Editing an antibody Fv against a bacterial MOSC domain-containing protein

The target is a bacterial MOSC domain-containing protein, or one domain of it: MSTAILNKIYIYPEKDAPCKELEVCEALAESGLTGDRRRSRRRSVTLLSSEVWADTIAGLGIDLSPVTRRANLLVSGVDLQAAVGRRLQVGEVVLKVWGETEPCQKMDDKFQGLQQALAPEMRGGVCAEVEQQGRFRVGDEILLVEPA

The starting Fv is: VH: EVKLHQSGAELVNPGASVKISCKAPGYTFISNYTEWVKQRPGHGLEWIGEINPKYGKTNYNEKFKDKATFTADTSSNTAYMQLSSLTSDDSAVYYCAKDHYHYWGQGTTVTVSS VL: DIELTQSPSSMYASLGERVTITCKASQDIDGLLNWFQQKPGKSPKTLIYHTNNLADGVPSRFSGSGSGQDYSLIISSLEFEDMGIYYCLQDYNNRLTFGGGTKLELK

Predicted structure:
Amino acid sequence: MSTAILNKIYIYPEKDAPCKELEVCEALAESGLTGDRRRSRRRSVTLLSSEVWADTIAGLGIDLSPVTRRANLLVSGVDLQAAVGRRLQVGEVVLKVWGETEPCQKMDDKFQGLQQALAPEMRGGVCAEVEQQGRFRVGDEILLVEPA
Amino acid sequence: EVKLHQSGAELVNPGASVKISCKAPGYTFISNYTEWVKQRPGHGLEWIGEINPKYGKTNYNEKFKDKATFTADTSSNTAYMQLSSLTSDDSAVYYCAKDHYHYWGQGTTVTVSS
Amino acid sequence: DIELTQSPSSMYASLGERVTITCKASQDIDGLLNWFQQKPGKSPKTLIYHTNNLADGVPSRFSGSGSGQDYSLIISSLEFEDMGIYYCLQDYNNRLTFGGGTKLELK
Repeated sequence: MSTAILNKIYIYPEKDAPCKELEVCEALAESGLTGDRRRSRRRSVTLLSSEVWADTIAGLGIDLSPVTRRANLLVSGVDLQAAVGRRLQVGEVVLKVWGETEPCQKMDDKFQGLQQALAPEMRGGVCAEVEQQGRFRVGDEILLVEPA
Repeated sequence: EVKLHQSGAELVNPGASVKISCKAPGYTFISNYTEWVKQRPGHGLEWIGEINPKYGKTNYNEKFKDKATFTADTSSNTAYMQLSSLTSDDSAVYYCAKDHYHYWGQGTTVTVSS
Repeated sequence: DIELTQSPSSMYASLGERVTITCKASQDIDGLLNWFQQKPGKSPKTLIYHTNNLADGVPSRFSGSGSGQDYSLIISSLEFEDMGIYYCLQDYNNRLTFGGGTKLELK
């Protein structure tokens, strides 16, 4: 089993604000990542696969940073589509993955065709809810966990 | 198969209160919300609200905020909904649900005599 | 509040028929739309969560699709056990709402 790793933590203090990259973060139930803008509970943390982003961008023949997607957590070694309906543990935090973060028209504003390229197989990432709050950091292993 | 166990049917007078319990098996009760739903005959499903037993957070449908009160007892893995000032409009089947509605209780029928 | 309008409100269908039930939201709900089945005298049962995710133990003849405001539940080949009432639910915000239901009966 390949090791799943948290590569980057990004927060966005306001809508359209530049990303702020963190090494350590706290997640709170209901509200999500400390310092991030308010979102609905079920979309309070978003995750993007670095491998899937890289494949998508390579298929378009371009070079765009994953920050373009504006996800909170950039991860590797985990199949995010398969994680839907399940729980991921990162440090002290447990995330319930609810479903796809559907790419919107803003992706085509960055590069024409990006929205369509991100649509299949949840390539644009997934959204989650904080079930267990606590602290986590870049480099933490990501574990698929189940209710006991 | 996971099942939530609710307390039994209630026949009550107008103006009274009832308290419905919802017991989960001992594994995920604490870590996720307990949802409460109303169903009247001939009407669909209506969301009453929810409680997170671990952190004590509640969200109420505004329509029910003066009618329903949620509590939870983590030592017994049991959530509660109290309905106050009962009228005939409160006669319904009440359900609890957990884990994004993957688990439902069997329902508790409340009948308010007219 | 986010209103969910289900169509049709009731229908008759034959065994083996493809059935489609729709749910339209009053605003974009970003795929946060769920489907439930309720048989007479029973608790609701989750079929699909968040547009197209099949819940554990639900037969593969059930599927979901949609985006934005428009969502569908599809039964590819109707079986007798599929009779009942179907509800959609949005959980886009912390004020959840159900659709009005669709009663599915054997023709």

Binder residues carry H: for the heavy chain or L: for the light chain, and unprefixed residues belong to the target. Numbering is sequential along each chain.

The site includes a basic loop running from Ser40 through Arg41, Arg42 and Arg43, a loop patch of Ala29, Glu30 and Gln133, and strands presenting Arg87, Trp98 and Glu131. The starting Fv meets the arginines with carboxylates and Trp98 with histidines. All structures and binding effects here are computed, and none has been tested experimentally.

1. The first edit is H: serine 31 to lysine, in CDR-H1, where the serine only grazes target Glu131. Against the baseline, which is the starting design, lysine is predicted to lose on binding and is dropped. The variant has no reliable pose, so the contacts cannot explain why a positive charge fails to help. Nearby Arg87 may repel it.

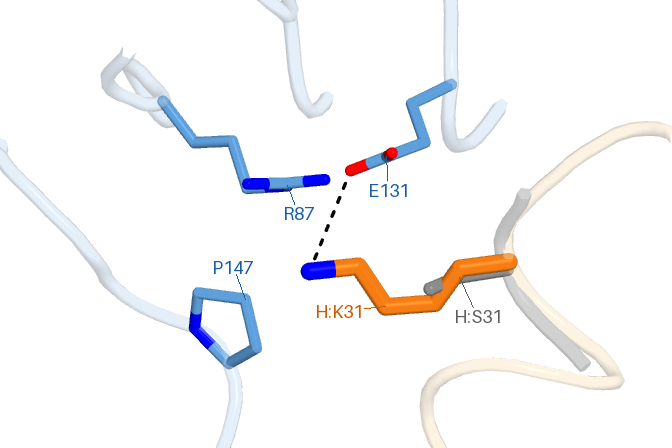
H: serine 31 to lysine near Arg87, Glu131 and Pro147, with the old side chain gray, the new one orange and target residues blue. Only one of the repeated predictions is pictured each time, with dashes for its possible hydrogen bonds; some don't hold up in repeat predictions, and the text doesn't count them.

2. Next is H: tyrosine 55 to glutamate, in CDR-H2. The tyrosine rests against Ala29 and Gln133 and hydrogen bonds to the Gln133 backbone. With glutamate introduced, the predicted complex is far weaker, so tyrosine stays. The new contacts are uncertain, but a carboxylate probably replaces neither the ring's packing nor the hydroxyl's ability to donate a hydrogen bond.

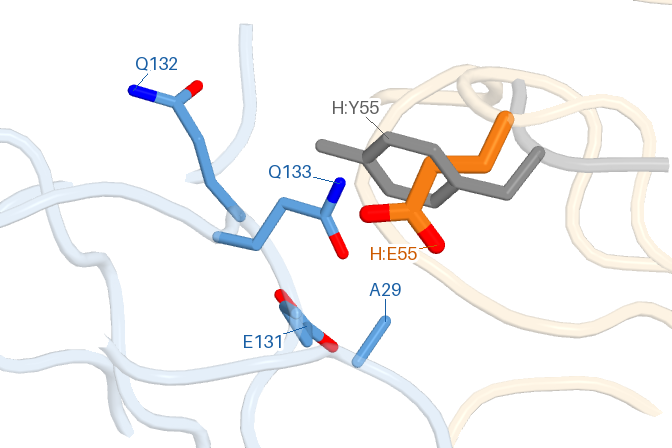
H: tyrosine 55 to glutamate, with target Ala29, Glu131, Gln132 and Gln133.

3. This step changes L: asparagine 53 to arginine, at a CDR-L2 position that brushes Trp98. The prediction is a setback, and the baseline holds. No dependable pose emerges to explain it, though a long, charged side chain may be hard to accommodate beside the indole.

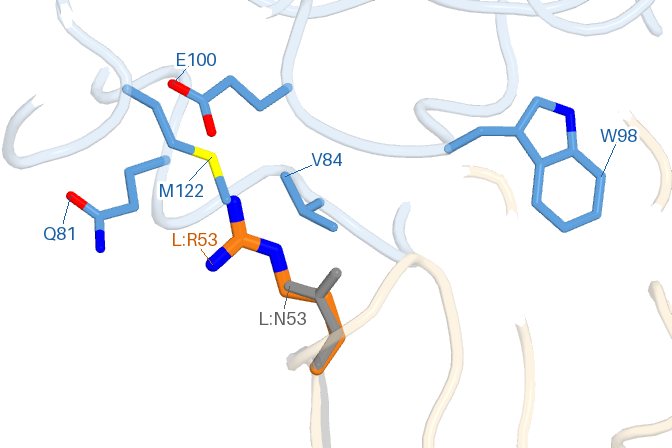
An overlay of L: asparagine 53 to arginine, near target Val84, Trp98 and Glu100.

4. Next door, L: asparagine 52 to lysine replaces a residue with no lasting target contact. In this variant, predicted recognition improves over the baseline, and the edit is carried forward. The lysine just reaches Glu102. With so little direct contact, attraction to the acidic patch of Glu100 and Glu102 is a plausible reason.

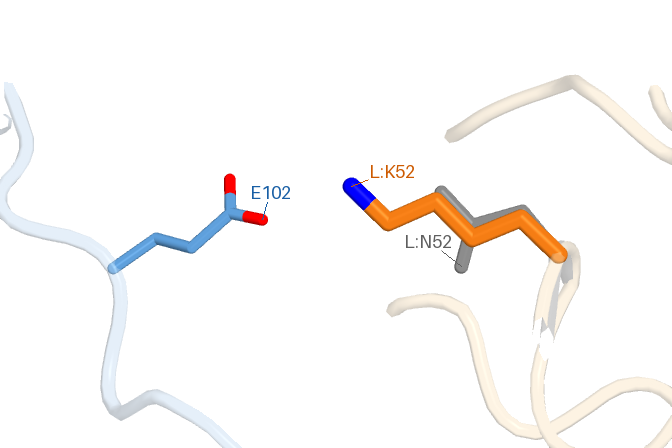
An overlay of L: asparagine 52 to lysine, beside target Glu102.

5. Two edits come together: H: asparagine 59 to tyrosine and L: leucine 96 to tryptophan. In the current baseline, the asparagine lightly contacts Glu30 and Arg41, and the leucine grazes Arg42. The pair is predicted to weaken binding greatly and is dropped. The Fv cannot be placed with confidence. Both edits add bulk near the basic loop, so crowding is possible, but neither can be blamed individually.

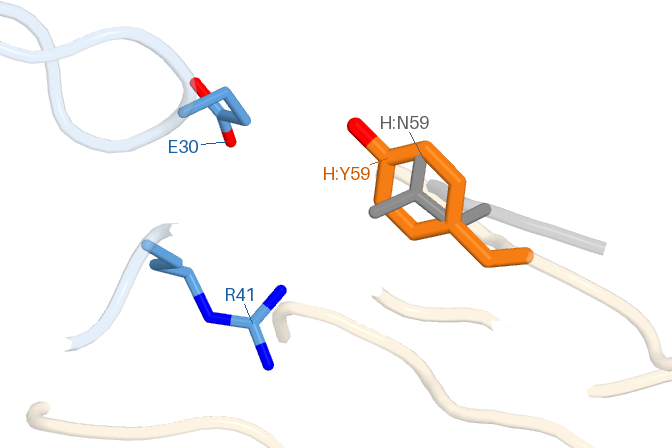
H: asparagine 59 to tyrosine, with target Glu30 and Arg41.

6. Here H: tyrosine 55 to isoleucine accompanies L: aspartate 91 to glutamate. The tyrosine holds Ala29 and Gln133, while the CDR-L3 aspartate engages Arg42 through packing, a salt bridge and a backbone hydrogen bond. Modeling suggests that the pair loosens binding sharply, and the baseline stands. The resulting geometry is unresolved. Isoleucine lacks the ring and hydroxyl, and glutamate holds its charge one methylene farther out, so either could disrupt a close fit.

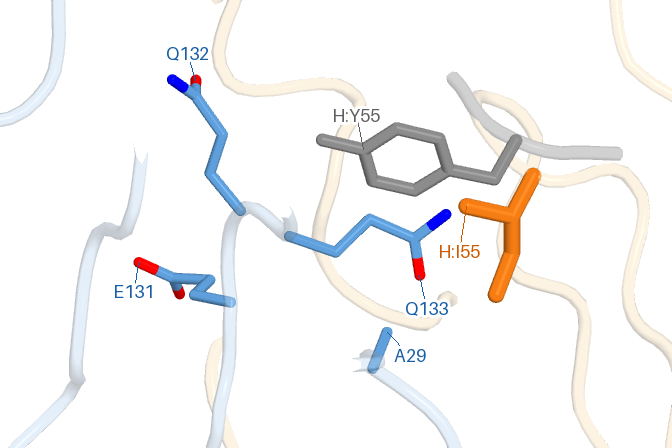
H: tyrosine 55 to isoleucine, near target Ala29, Gln132 and Gln133.

7. This step combines H: tyrosine 33 to aspartate with L: asparagine 94 to tyrosine. Both old residues meet Arg41, the tyrosine by packing and the asparagine by a hydrogen bond. Against the baseline, the pair is expected to lose heavily on binding and is discarded. There is no trustworthy pose, but disturbing two partners of Arg41 may cost more than an added negative charge can repay.

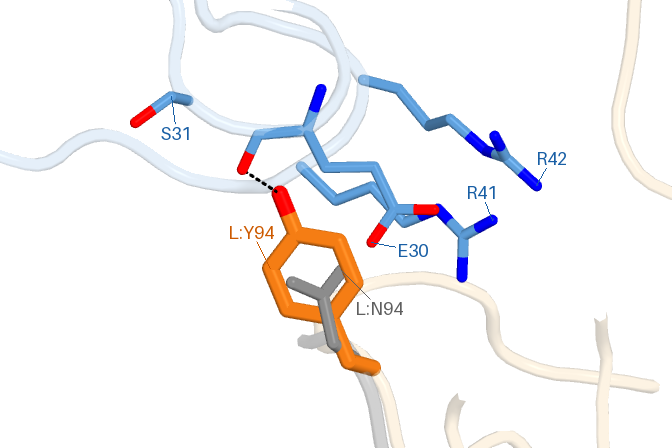
L: asparagine 94 to tyrosine, with target Glu30, Ser31, Arg41 and Arg42.

8. Now H: asparagine 32 to lysine is paired with H: tyrosine 55 to isoleucine. The asparagine skims Glu131, and the tyrosine makes its usual contacts with Ala29 and Gln133. With both edits, the computed complex is much weaker, so neither is kept. The new contacts cannot be assigned. Step 2 makes the loss of tyrosine a reasonable suspect, although the lysine may contribute.

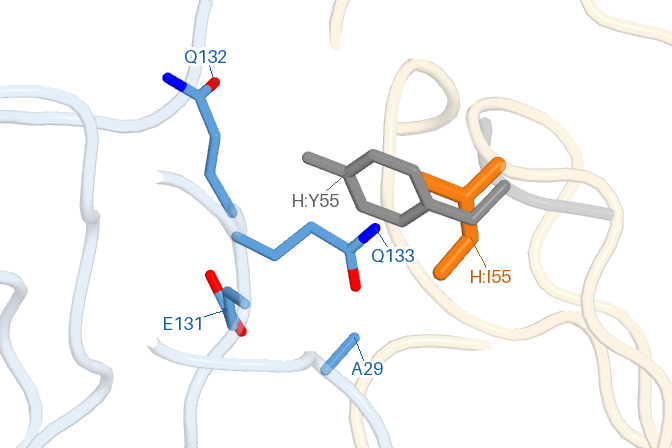
An overlay of H: tyrosine 55 to isoleucine, with target Ala29, Glu131, Gln132 and Gln133.

9. The edits are H: lysine 57 to isoleucine and L: tyrosine 92 to tryptophan. The lysine lies against Glu30, and the tyrosine has a glancing contact with Ser40. The predicted result is an improvement, and both join the baseline. Isoleucine keeps the Glu30 packing, while L:Trp92 makes a backbone hydrogen bond with Ser40. Elsewhere, H:Tyr33 gains a hydrogen bond to Arg41, though H:Glu50 now sits near the like-charged Glu30. Better seating against the basic loop may explain the gain, but the two edits cannot be separated.

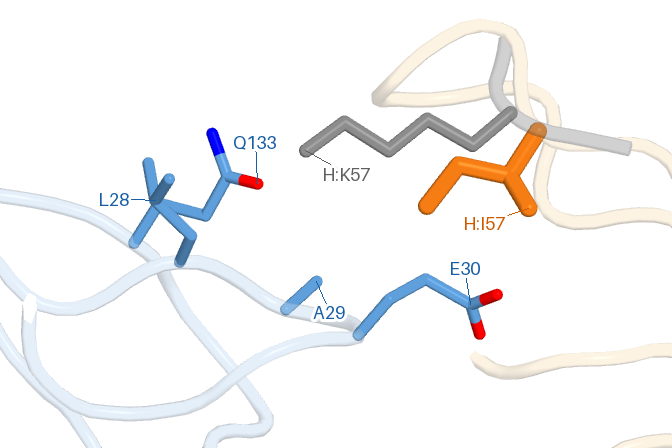
H: lysine 57 to isoleucine, with target Leu28, Ala29, Glu30 and Gln133.

10. Next, H: isoleucine 57 to glutamate replaces the side chain now resting on Glu30. Predicted recognition is poorer than in the baseline, so isoleucine remains. The new carboxylate sits close to that of Glu30, and repulsion probably shifts the Fv. Hydrogen bonds from H:Tyr33 to Arg41 and L:Asp30 to Arg43 disappear, as does a salt bridge between L:Lys52 and Glu100. A new backbone hydrogen bond between H:Tyr27 and Ala148 apparently does not compensate.

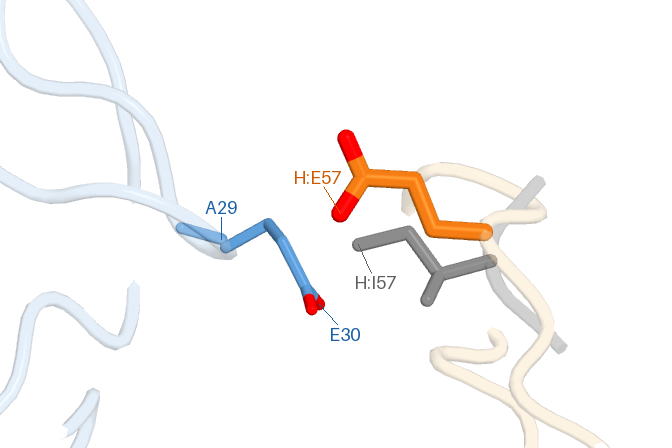
H: isoleucine 57 to glutamate, beside target Ala29 and Glu30.

11. The edit H: tyrosine 55 to phenylalanine removes the hydroxyl from the ring that lies on Ala29 and Gln133. It is predicted to weaken binding greatly and is not kept. Although no reliable pose results, the comparison is informative because only one oxygen differs. The hydrogen bond to the Gln133 backbone likely matters a great deal, which also fits the glutamate and isoleucine variants.

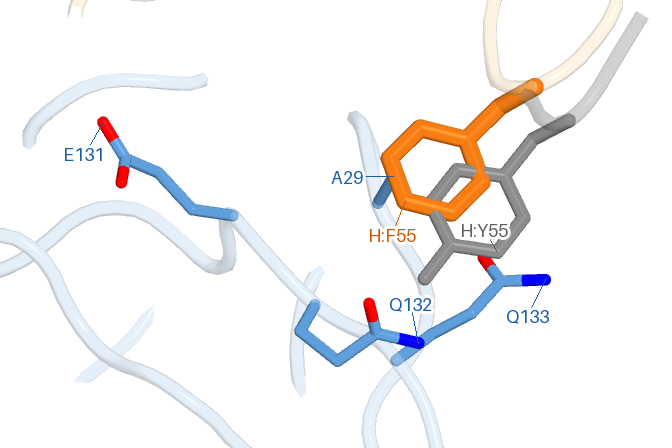
H: tyrosine 55 to phenylalanine, near target Ala29, Gln132 and Gln133.

12. The same substitution in CDR-H3, H: tyrosine 101 to phenylalanine, affects a residue without a persistent target contact. The modeled complex suggests tighter binding, and this becomes the baseline. Phenylalanine makes no steady contact either, so the interface does not explain the gain. An indirect effect on loop shape is possible.

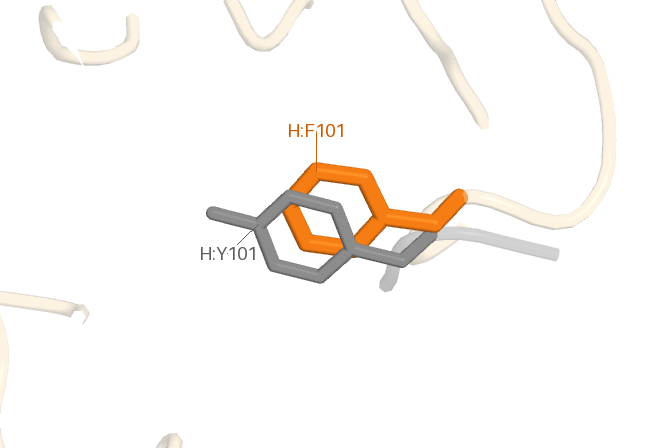
H: tyrosine 101 to phenylalanine, with no target residue close enough to draw.

13. In CDR-L3, L: asparagine 93 to serine changes a residue that shares a backbone hydrogen bond with Arg42. It is predicted to roughly tie with the baseline on binding and is not adopted. Serine only brushes Arg42, but neighboring L:Trp92 now settles against Ser40, so the loss and gain may cancel.

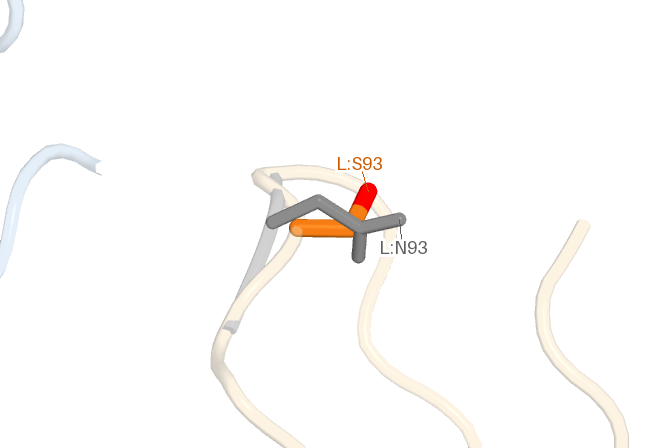
L: asparagine 93 to serine, with no target residue within drawing distance.

14. This step pairs H: lysine 54 to asparagine with L: asparagine 94 to tyrosine. The lysine grazes Gln132, and L:Asn94 hydrogen bonds to Glu30 in this baseline. With the pair introduced, the predicted complex is far weaker, and both are dropped. H:Asn54 has no stable contact, and L:Tyr94 only skims Glu30 and Arg38. L:Asp30 gains packing against Arg43 but loses its backbone hydrogen bond there, and L:Asp91 loses its own with Arg42. The bulky tyrosine, also present in step 7, may unseat the light chain, though it is never tested alone.

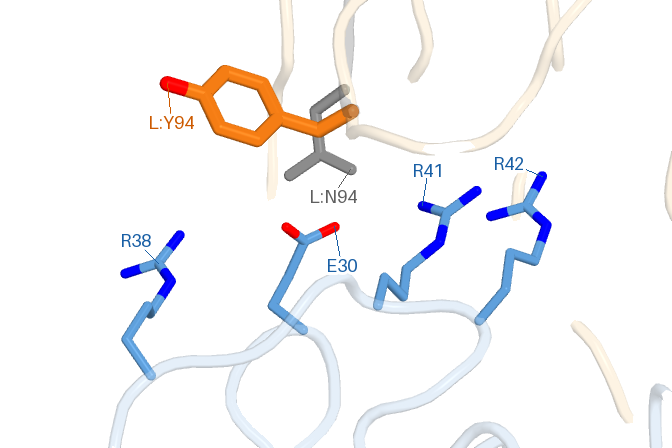
L: asparagine 94 to tyrosine, with target Glu30, Arg38, Arg41 and Arg42.

15. In CDR-L1, L: glycine 31 to asparagine adds a side chain where the binder lightly touches Arg43. Binding is predicted to stay about the same, so glycine remains. The asparagine hydrogen bonds to Glu102, and L:Asp30 gains packing against Arg43. The new bond may merely repay the cost of shedding water and ordering the side chain.

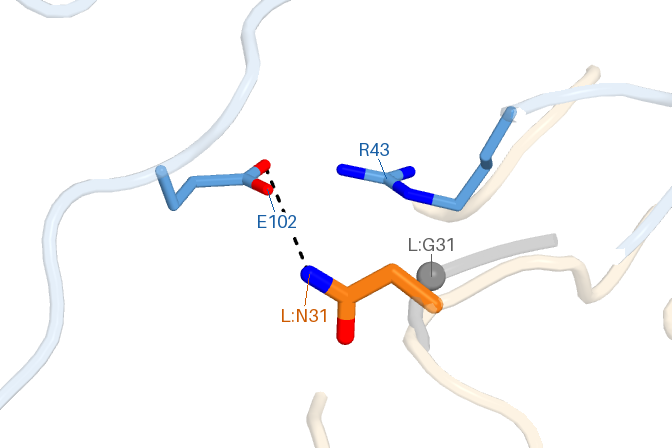
L: glycine 31 to asparagine, with target Arg43 and Glu102.

The best design is the baseline from step 12, which is predicted to bind far better than the start. It carries H: lysine 57 to isoleucine, H: tyrosine 101 to phenylalanine, L: asparagine 52 to lysine and L: tyrosine 92 to tryptophan.

Its sequence is: VH: EVKLHQSGAELVNPGASVKISCKAPGYTFISNYTEWVKQRPGHGLEWIGEINPKYGITNYNEKFKDKATFTADTSSNTAYMQLSSLTSDDSAVYYCAKDHFHYWGQGTTVTVSS VL: DIELTQSPSSMYASLGERVTITCKASQDIDGLLNWFQQKPGKSPKTLIYHTKNLADGVPSRFSGSGSGQDYSLIISSLEFEDMGIYYCLQDWNNRLTFGGGTKLELK

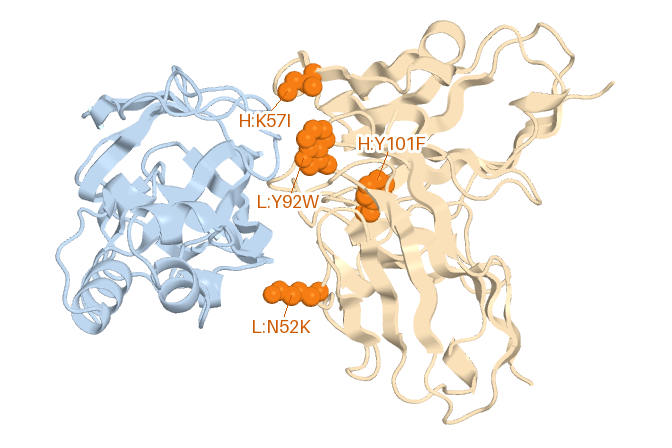
The whole final complex, with the target pale blue, the binder pale orange and side chains that differ from the start as orange spheres.

For this target, the predictions favor carboxylates facing the arginines: H:Glu50 at Arg41, L:Asp91 at Arg42, L:Asp30 at Arg43 and H:Asp99 at Arg87. H:Tyr33 and L:Leu32 add packing along the basic loop, while the rings of H:His100, L:Tyr49 and L:His50 cover Trp98. Most of these roles rest on modeled contacts alone. The clearest requirement from the edits is H:Tyr55, complete with its hydroxyl, against Gln133.

Around Glu30, the favored design places neutral side chains, with H:Ile57 for packing and H:Asn59 and L:Asn94 for hydrogen bonds. The predictions also favor L:Lys52 near the acidic patch, H:Phe101 away from direct contact, and L:Trp92 in combination with H:Ile57. They argue against an acid at H:57, lysine at H:31 and arginine at L:53. Large aromatics at H:59, L:94 and L:96 also look risky, although that evidence comes only from paired edits.